# Interface substitutions in a minibinder against a heme NO-binding protein

The target was the heme NO-binding domain-containing protein from Arcobacteraceae, possibly a single domain of it: MRGVIFTEMIEFVEEALGYEVADKMIEKAHLDNGGAFSQGGNYPFDQMVKMLTALSEITGKPPHELLFIFGEHLFSILVKLYGKDIKNAGSALDFIDSVEEYVHVEVKKLYPDADLPKFTTEEKDENHLVLVYESNKKLESFAKGLITACGKFFNEPLNVNDEIINETPHQVRFTITRV

The starting design was a 71-residue minibinder: GRRRRREEDRERWKEEAREELVERYDQLIRELEESGDDDEEERRDLERKRDKVKNDGDFFFRFVFPLLYMD

In silico complex, binder last:
């Protein structure tokens, strides 16, 4: 996992909950580097699990709720960096659907060893998108946060329903509907 | 202040990631040149995509998602 995800998580906690909570999270998490992430570095995913577990214990919020909120936050950062490119997709459902095709065609060529989540489109029309998320990292709540914020960015509120449809491999079906 | 530093760090990260992606395309082009002579159209397509990334074209979709999930 790239270091920018870790630094954005720490900064999110500082902004939303204050420096004291962020410092407690880092102390409680027992991170290998003590929270000294470089944005361009690569770090084990278990370091993110340690941070989330610590934050969950401090806040009393379940990890899936924290992941959803963080997904929404991260999308707002992506809009600041890349909002013009995101808007060029034309609609929220078109943007979300384009992620799998881009990953399947381009990303696998460029990063053949990357451990990427798989999104498979089962259904699509103007108002509905059905995706199957498959990943051993179990980040469906984070993906749900990104999708929800994407809908808000396009001024197209989305109803996002998620259902675990398989355990091995871990698969979640998202049913995304324009409201 | 700290907010300004975050924005500067994000802009530096965006530039570093663009450079990384250009290098990945250059690597694919070199590998293609070593493998054979039937791939002129594919080579031109890779060069076009690399040049788009240099000029801030489609690079967002190629950059953001894979780098977020790399191990």
């Amino acid at each position: 996992m790239r270091g920018v995800i870790f630094t954005e998580m720490i900064e999110f906690v500082e902004e939303a909950l204050g420096y004291e909570v962020a410092d407690k999270m880092i102390e409680k998490a027992h991170l290998d580097n003590g929270g000294a992430f470089s944005q361009g570095g690569n770090y084990p995913f278990d370091q993110m699990v340690k941070m989330l577990t610590a934050l969950s214990e401090i806040t009393g919020k379940p990890p899936h709720e924290l992941l959803f909120i963080f997904g929404e936050h991260l999308f707002s950062i992506l809009v600041k960096l890349y909002g013009k490119d995101i808007k060029n997709a034309g609609s929220a459902l078109d943007f979300i659907d384009s992620v799998e095709e881009y990953v399947h065609v381009e990303v696998k060529k460029l990063y053949p060893d990357a451990d990427l989540p798989k999104f498979t489109t089962e259904e699509k029309d103007e108002n509905h998108l059905v995706l199957v998320y498959e990943s051993n990292k179990k980040l469906e709540s984070f993906a749900k946060g990104l999708i929800t914020a994407c809908g808000k960015f396009f001024n197209e509120p989305l109803n996002v329903n998620d259902e675990i449809i398989n355990e091995t491999p871990h698969q979640v079906r998202f049913t995304i509907t324009r409201v | 202040g700290r907010r300004r530093r975050r924005e500067e760090d994000r802009e530096r990260w965006k530039e570093e990631a663009r450079e990384e992606l250009v290098e990945r395309y250059d690597q694919l082009i070199r590998e293609l040149e070593e493998s054979g002579d039937d791939d002129e159209e594919e080579r031109r397509d890779l060069e076009r995509k690399r040049d788009k990334v240099k000029n801030d074209g489609d690079f967002f979709f190629r950059f953001v998602f894979p780098l977020l999930y790399m191990d």

The site was largely helical. Binder helix 1 ran past acidic target residues E8, E11, E14 and E15, then target R2, L110 and Y111. Helix 2 touched target E106, and helix 3 lay against nonpolar target side chains including L74, F95, V99, V107 and F142. All structures and binding outcomes here were computed, and none was measured. Each variant was compared with its parent, the best design up to that point.

## F61L + Y69F

The helix 3 substitutions F61L + Y69F were predicted to be beneficial. Binder L61 kept the contact with target F95 and added target D85 and I86. Binder F69 stayed against target F142 but lost target P117. Dropping a hydroxyl may have suited these nonpolar surroundings, although neither substitution was tested alone. The variant became the parent.

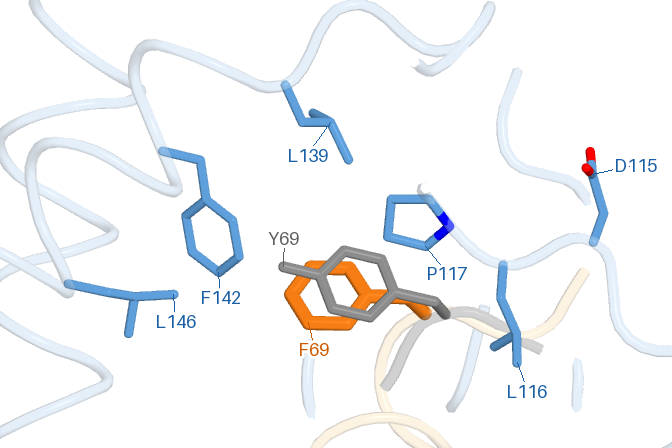
Y69F is shown near target P117, L139 and F142, with the old side chain gray, the new one orange and target residues blue. Each close-up shows one of several predicted models, with close polar atoms joined by dashes; the text follows the consensus of the predictions, so the two can differ.

## E11A + E20Q

With E11A + E20Q in helix 1, the design was predicted to bind worse. Binder E11 had only grazed target L81, and alanine made no lasting contact. Binder E20 had formed a salt bridge with target R2 and a hydrogen bond to target Y111, whereas glutamine offered only a hydrogen bond to that arginine. The lost charge pairing seemed the likelier cause, and the parent stayed.

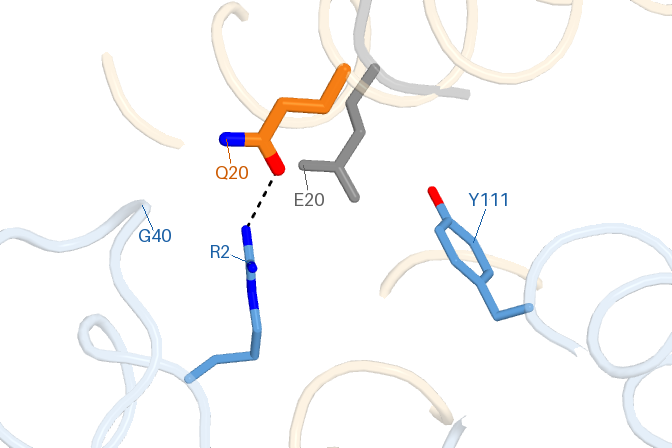
E20Q is shown with target R2, G40 and Y111.

## E20D + K49R + R62L

E20D + K49R + R62L, one substitution in each helix, was predicted to be strongly deleterious and was discarded. In the parent, binder E20 and K49 had paired with target R2 and E106 respectively, while binder R62 lay against target Y102. The variant could not be placed reliably on the target, so there were no new contacts to explain the loss.

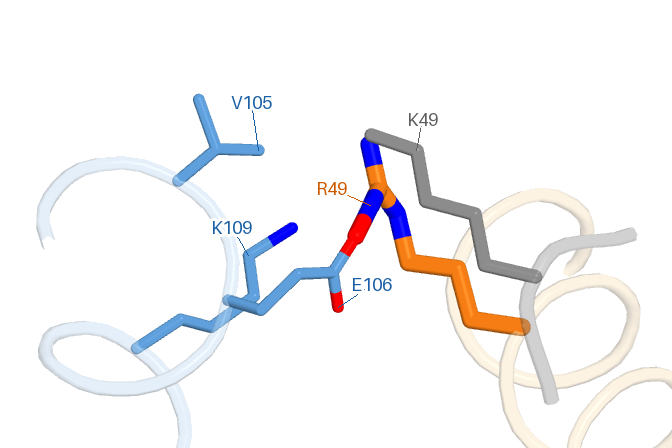
K49R is shown beside target V105, E106 and K109.

## R10V + F69E

The R10V + F69E variant was predicted to bind worse. In helix 1, valine retained contact with target L81 but gave up the arginine's salt bridges to target E8 and E11. In helix 3, position 69 exchanged packing against target F142 for a backbone hydrogen bond to target K137, and the binder shifted. Either removing a charge from an acidic patch or adding one to a nonpolar region could have been costly. Neither substitution was kept.

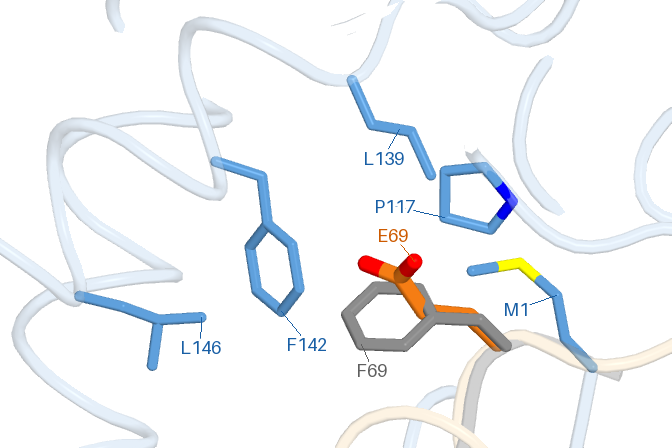
F69E is shown among target P117, L139, F142 and L146.

## R62K

R62K, in helix 3, was predicted to be neutral. Lysine still lay against target Y102 and also touched target S98, though the backbone hydrogen bond to the tyrosine disappeared. Binder R6 also lost its salt bridge with target E11, with little net effect. The parent kept its arginine.

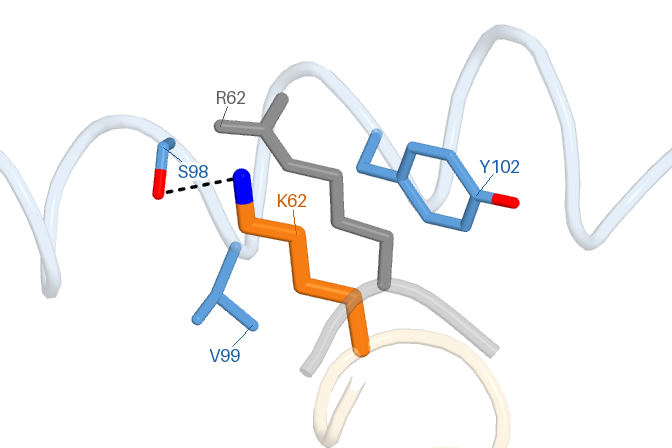
R62K is shown with target S98, V99 and Y102.

## F63H + P66Q

Predicted binding was about the same with F63H + P66Q in helix 3. Position 63 moved its contact from target Y102 to V107, and binder Q66 added target H104 to the proline's contacts with target V103 and V107. This polar pair appeared to be tolerated, but it was not carried forward.

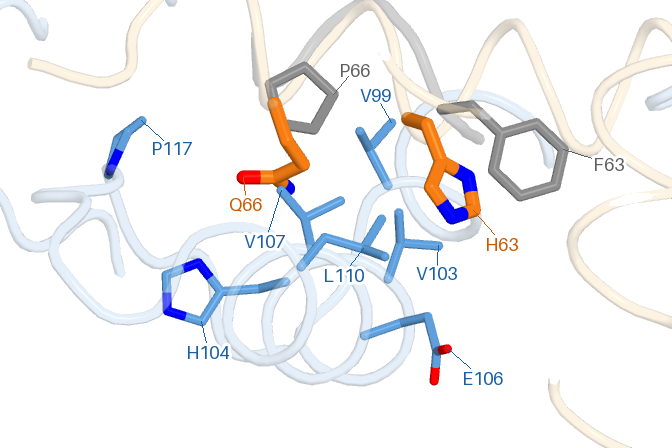
P66Q and F63H are shown near target V103, H104 and V107.

## R6Y + E20D

Together, the helix 1 substitutions R6Y + E20D were predicted to be deleterious. Binder Y6 still touched target E11, but the salt bridges to target E11 and E14 were gone. Binder D20 kept the hydrogen bond to target Y111 and lost the bridge to target R2, plausibly because aspartate is one methylene shorter than glutamate. The two losses could not be separated, and the parent was retained.

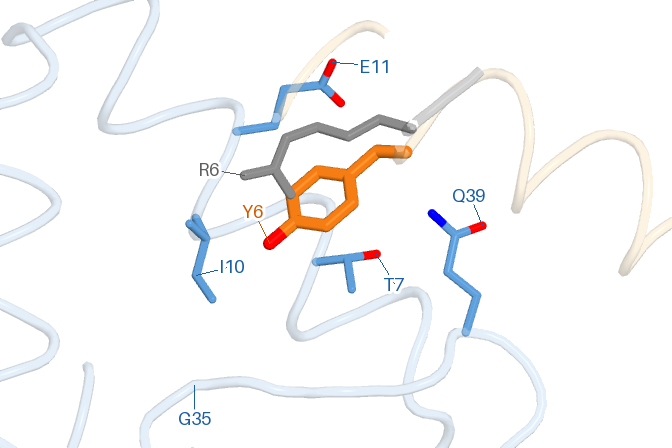
R6Y is shown near target T7, E11 and Q39, with the old binder laid onto the new pose.

## R24M

R24M alone was predicted to bind far worse and was dropped. From helix 1, the arginine had rested against target L110 and Y111 and hydrogen-bonded to the backbone of that leucine. Methionine can supply nonpolar packing, but its side chain cannot donate such a bond. That explanation remained an inference, since the variant gave no dependable model of the complex.

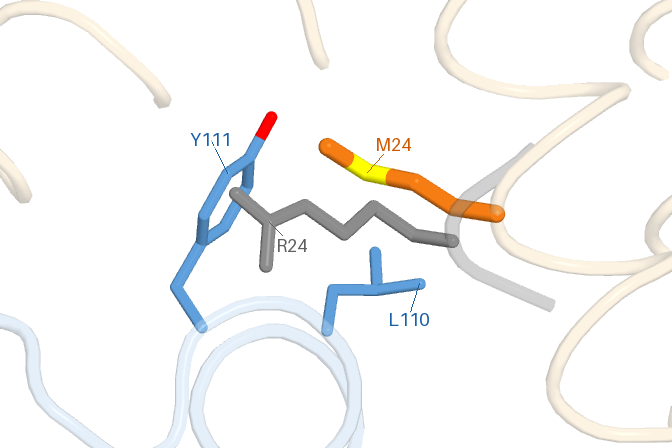
R24M is shown against target L110 and Y111.

## R6Y + E20S + D71E

The combination R6Y + E20S + D71E was predicted to be deleterious. It removed two salt-bridging side chains from helix 1 and lengthened the binder's last residue, which had only brushed target M1, F45 and K137. The missing charges were a plausible cause, but the variant's placement was too uncertain to interpret. The parent was unchanged.

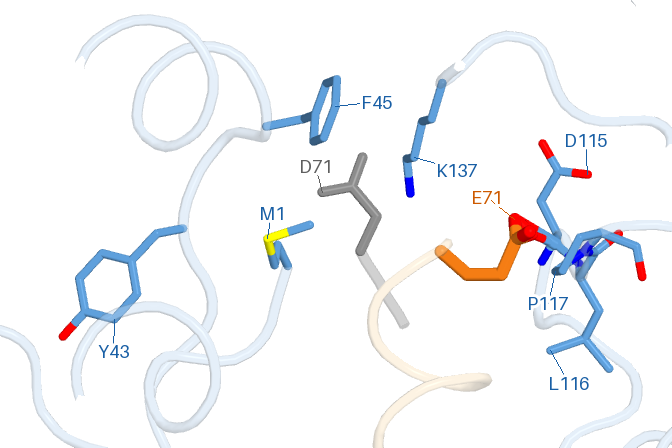
D71E is shown near target M1, F45, D115 and K137.

## L28A + F60E

L28A + F60E was predicted to be neutral and was not adopted. In helix 1, alanine scarcely reached target K109 and L110, where leucine had packed. In helix 3, glutamate gave up the ring's contacts with target Y82 and F95 and sat near the like charge of target D85. New packing of binder L61 against target L78, and binder M70 against target L116, may have compensated.

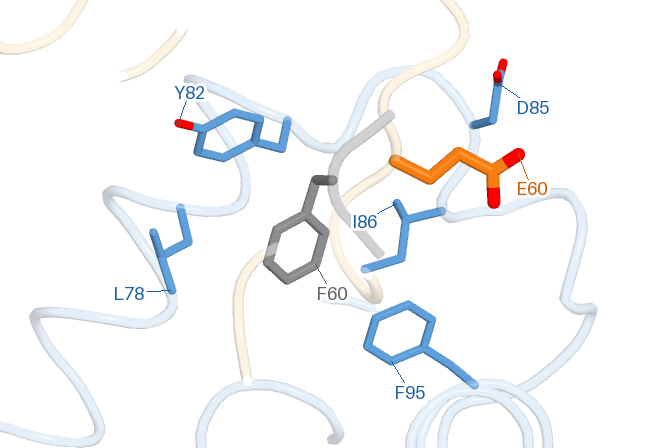
F60E is shown with target Y82, D85 and F95.

## P66Y

With P66Y in helix 3, the design was predicted to bind better. Tyrosine preserved the contacts with target V103 and V107, added target H104 and L116, and hydrogen-bonded to the backbone of target V99. Glutamine had also replaced this proline and reached target H104, without a gain when paired with F63H, so the benefit probably came from the large ring filling space. P66Y joined the parent.

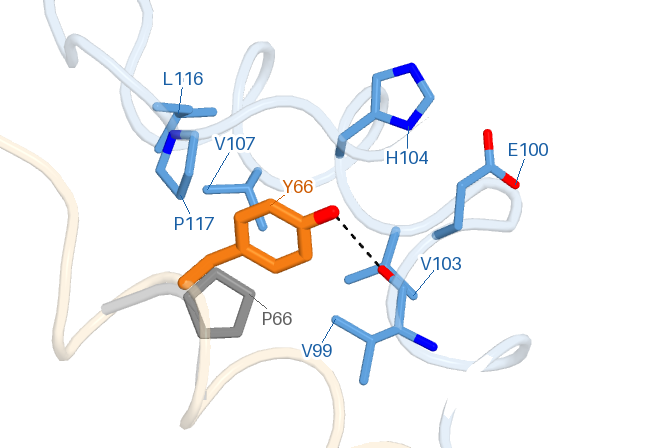
P66Y is shown among target V99, V103, H104, V107 and L116.

## K49M + G57N + F60L

K49M + G57N + F60L was predicted to be beneficial, and all three were carried forward. In helix 2, methionine stayed against target E106, losing the salt bridge but also the like-charge approach to target K109. In helix 3, binder N57 only skimmed target Y82 and D85, while binder L60 maintained the packing against target Y82. Elsewhere, binder D9, W13 and R62 gained contacts with target Q39, L81 and S98 respectively. Relief of repulsion may have helped, but no single substitution could be credited.

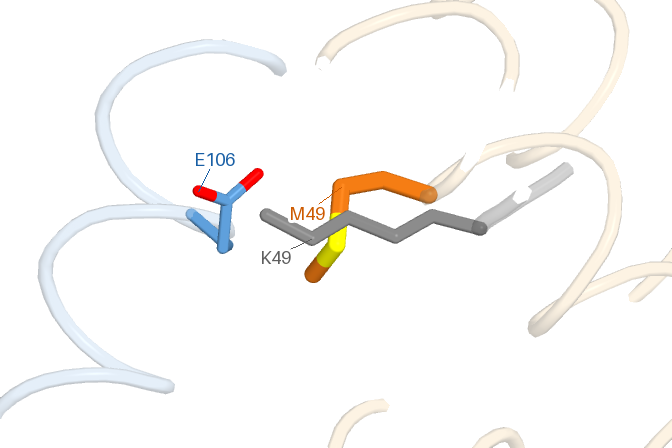
K49M is shown beside target E106.

## K14S + E16D + Y66F

The prediction for K14S + E16D + Y66F was neutral. In helix 1, binder S14 hydrogen-bonded to target Y82 in place of the lysine's bond to the target L81 backbone, and position 16 lost its faint contact with target Q39 and G40. Binder F66 still packed against target V103, V107 and P117, which suggested that the ring mattered more than its hydroxyl. The variant was set aside.

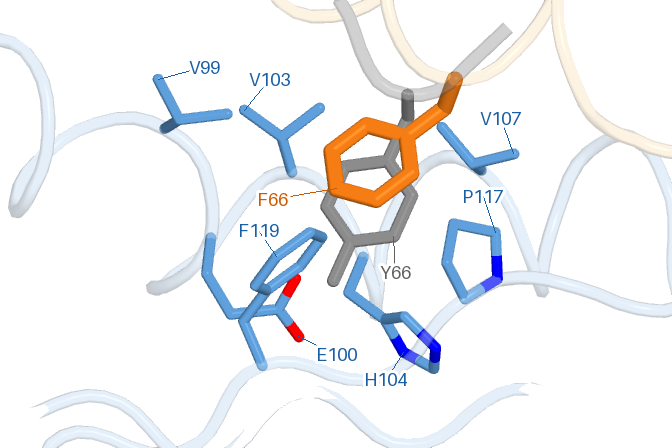
Y66F is shown with target V99, V103, V107 and P117.

## D9N + Q27A

The helix 1 variant D9N + Q27A was predicted to bind better and became the parent. Position 9 made the same backbone hydrogen bond to target Q39 as before, and position 27 had no persistent target contact in either form. Binder W13 traded target Q39 for L78. The contacts did not clearly explain the gain, although removing a negative charge near target E11 may have contributed.

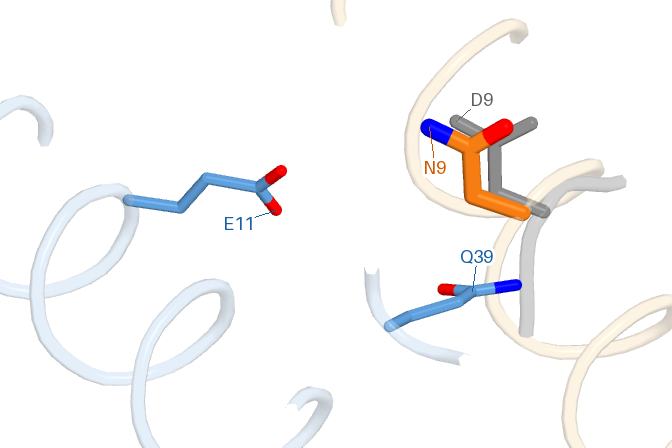
D9N is shown near target E11 and Q39.

## L68A + F69E

At the end of helix 3, L68A + F69E was predicted to be deleterious. Alanine kept target I5 but no longer reached target L74 or F142. Binder F69 had occupied a pocket of target P117, F119, L139, F142, A143 and L146. Glutamate retained only target P117 and L139, adding a backbone hydrogen bond to target K137. Lost nonpolar packing was the likely cost, consistent with R10V + F69E, and the parent stayed.

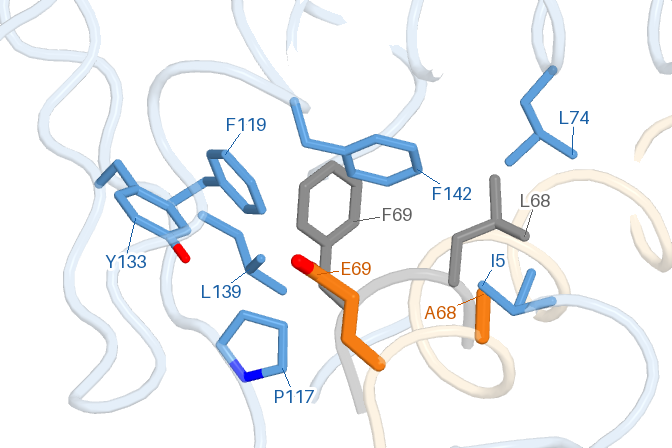
F69E and L68A are shown among target I5, L74, P117, L139 and F142.

## E20Q + F69M

E20Q + F69M was predicted to bind far worse and was rejected. Binder Q20 again replaced the salt bridge to target R2 with a hydrogen bond and lost target Y111. Binder M69 touched target P117, F119 and F142, but not L139, A143 or L146. Weakening a polar anchor and a nonpolar one together may have accounted for the size of the drop.

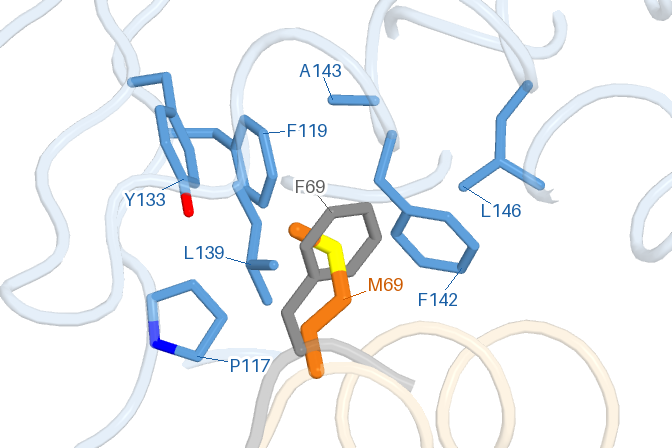
F69M is shown with target F119, L139, F142 and L146.

## R62K on the later parent

Tried again, R62K was predicted to be neutral. Here the arginine had formed a salt bridge with target E101 and touched target V103, whereas lysine lay against target S98, V99 and V103. Either long, basic side chain seemed adequate, and arginine remained.

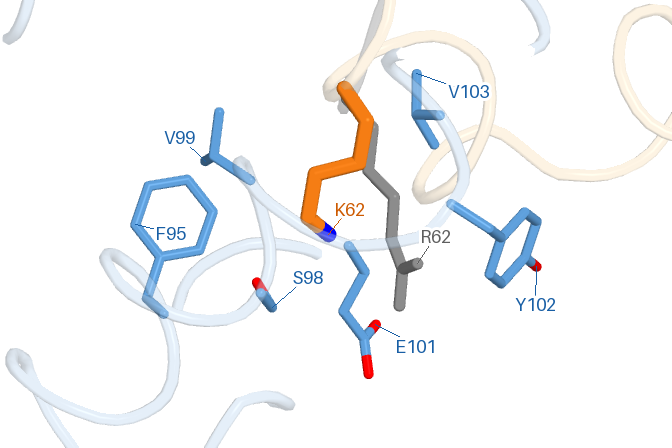
R62K is shown near target S98, V99, E101 and V103.

## The final design

The best design carried D9N + Q27A + K49M + G57N + F60L + F61L + P66Y + Y69F. It was predicted to bind far better than the start, with a confidently modelled interface.

Its sequence was: GRRRRREENRERWKEEAREELVERYDALIRELEESGDDDEEERRDLERMRDKVKNDNDFLLRFVFYLLFMD

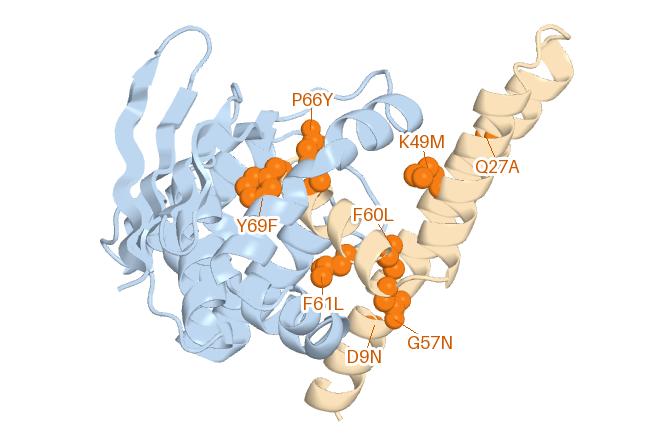
The whole final complex is shown with the target pale blue, the binder pale orange and side chains that differ from the start as orange spheres.

## What the predictions favored

The predictions favored a largely nonpolar helix 3. An aromatic ring at binder position 66, against target V103, H104 and V107, had the clearest support, since P66Y helped on its own. Combined substitutions pointed to phenylalanine at 69 in the pocket around target F142, and to leucine at 68 beside target I5 and L74. Binder W13 and F65 also packed broadly but were never varied.

Along helix 1, they favored binder R24 at the backbone of target L110, and binder E20 reaching target R2 and Y111. Every variant that altered E20 was predicted to bind worse, though each carried other substitutions. With the same caveat, arginines were preferred at binder positions 6 and 10, facing the target's acidic patch. Position 62 accepted arginine or lysine, and positions 9 and 49 needed no charge.

The changes to avoid, by these predictions, were losing the arginine at binder position 24, shortening or neutralizing binder E20, removing the positive charges opposite the acidic patch, and placing small or charged side chains in the nonpolar region occupied by binder L68 and F69.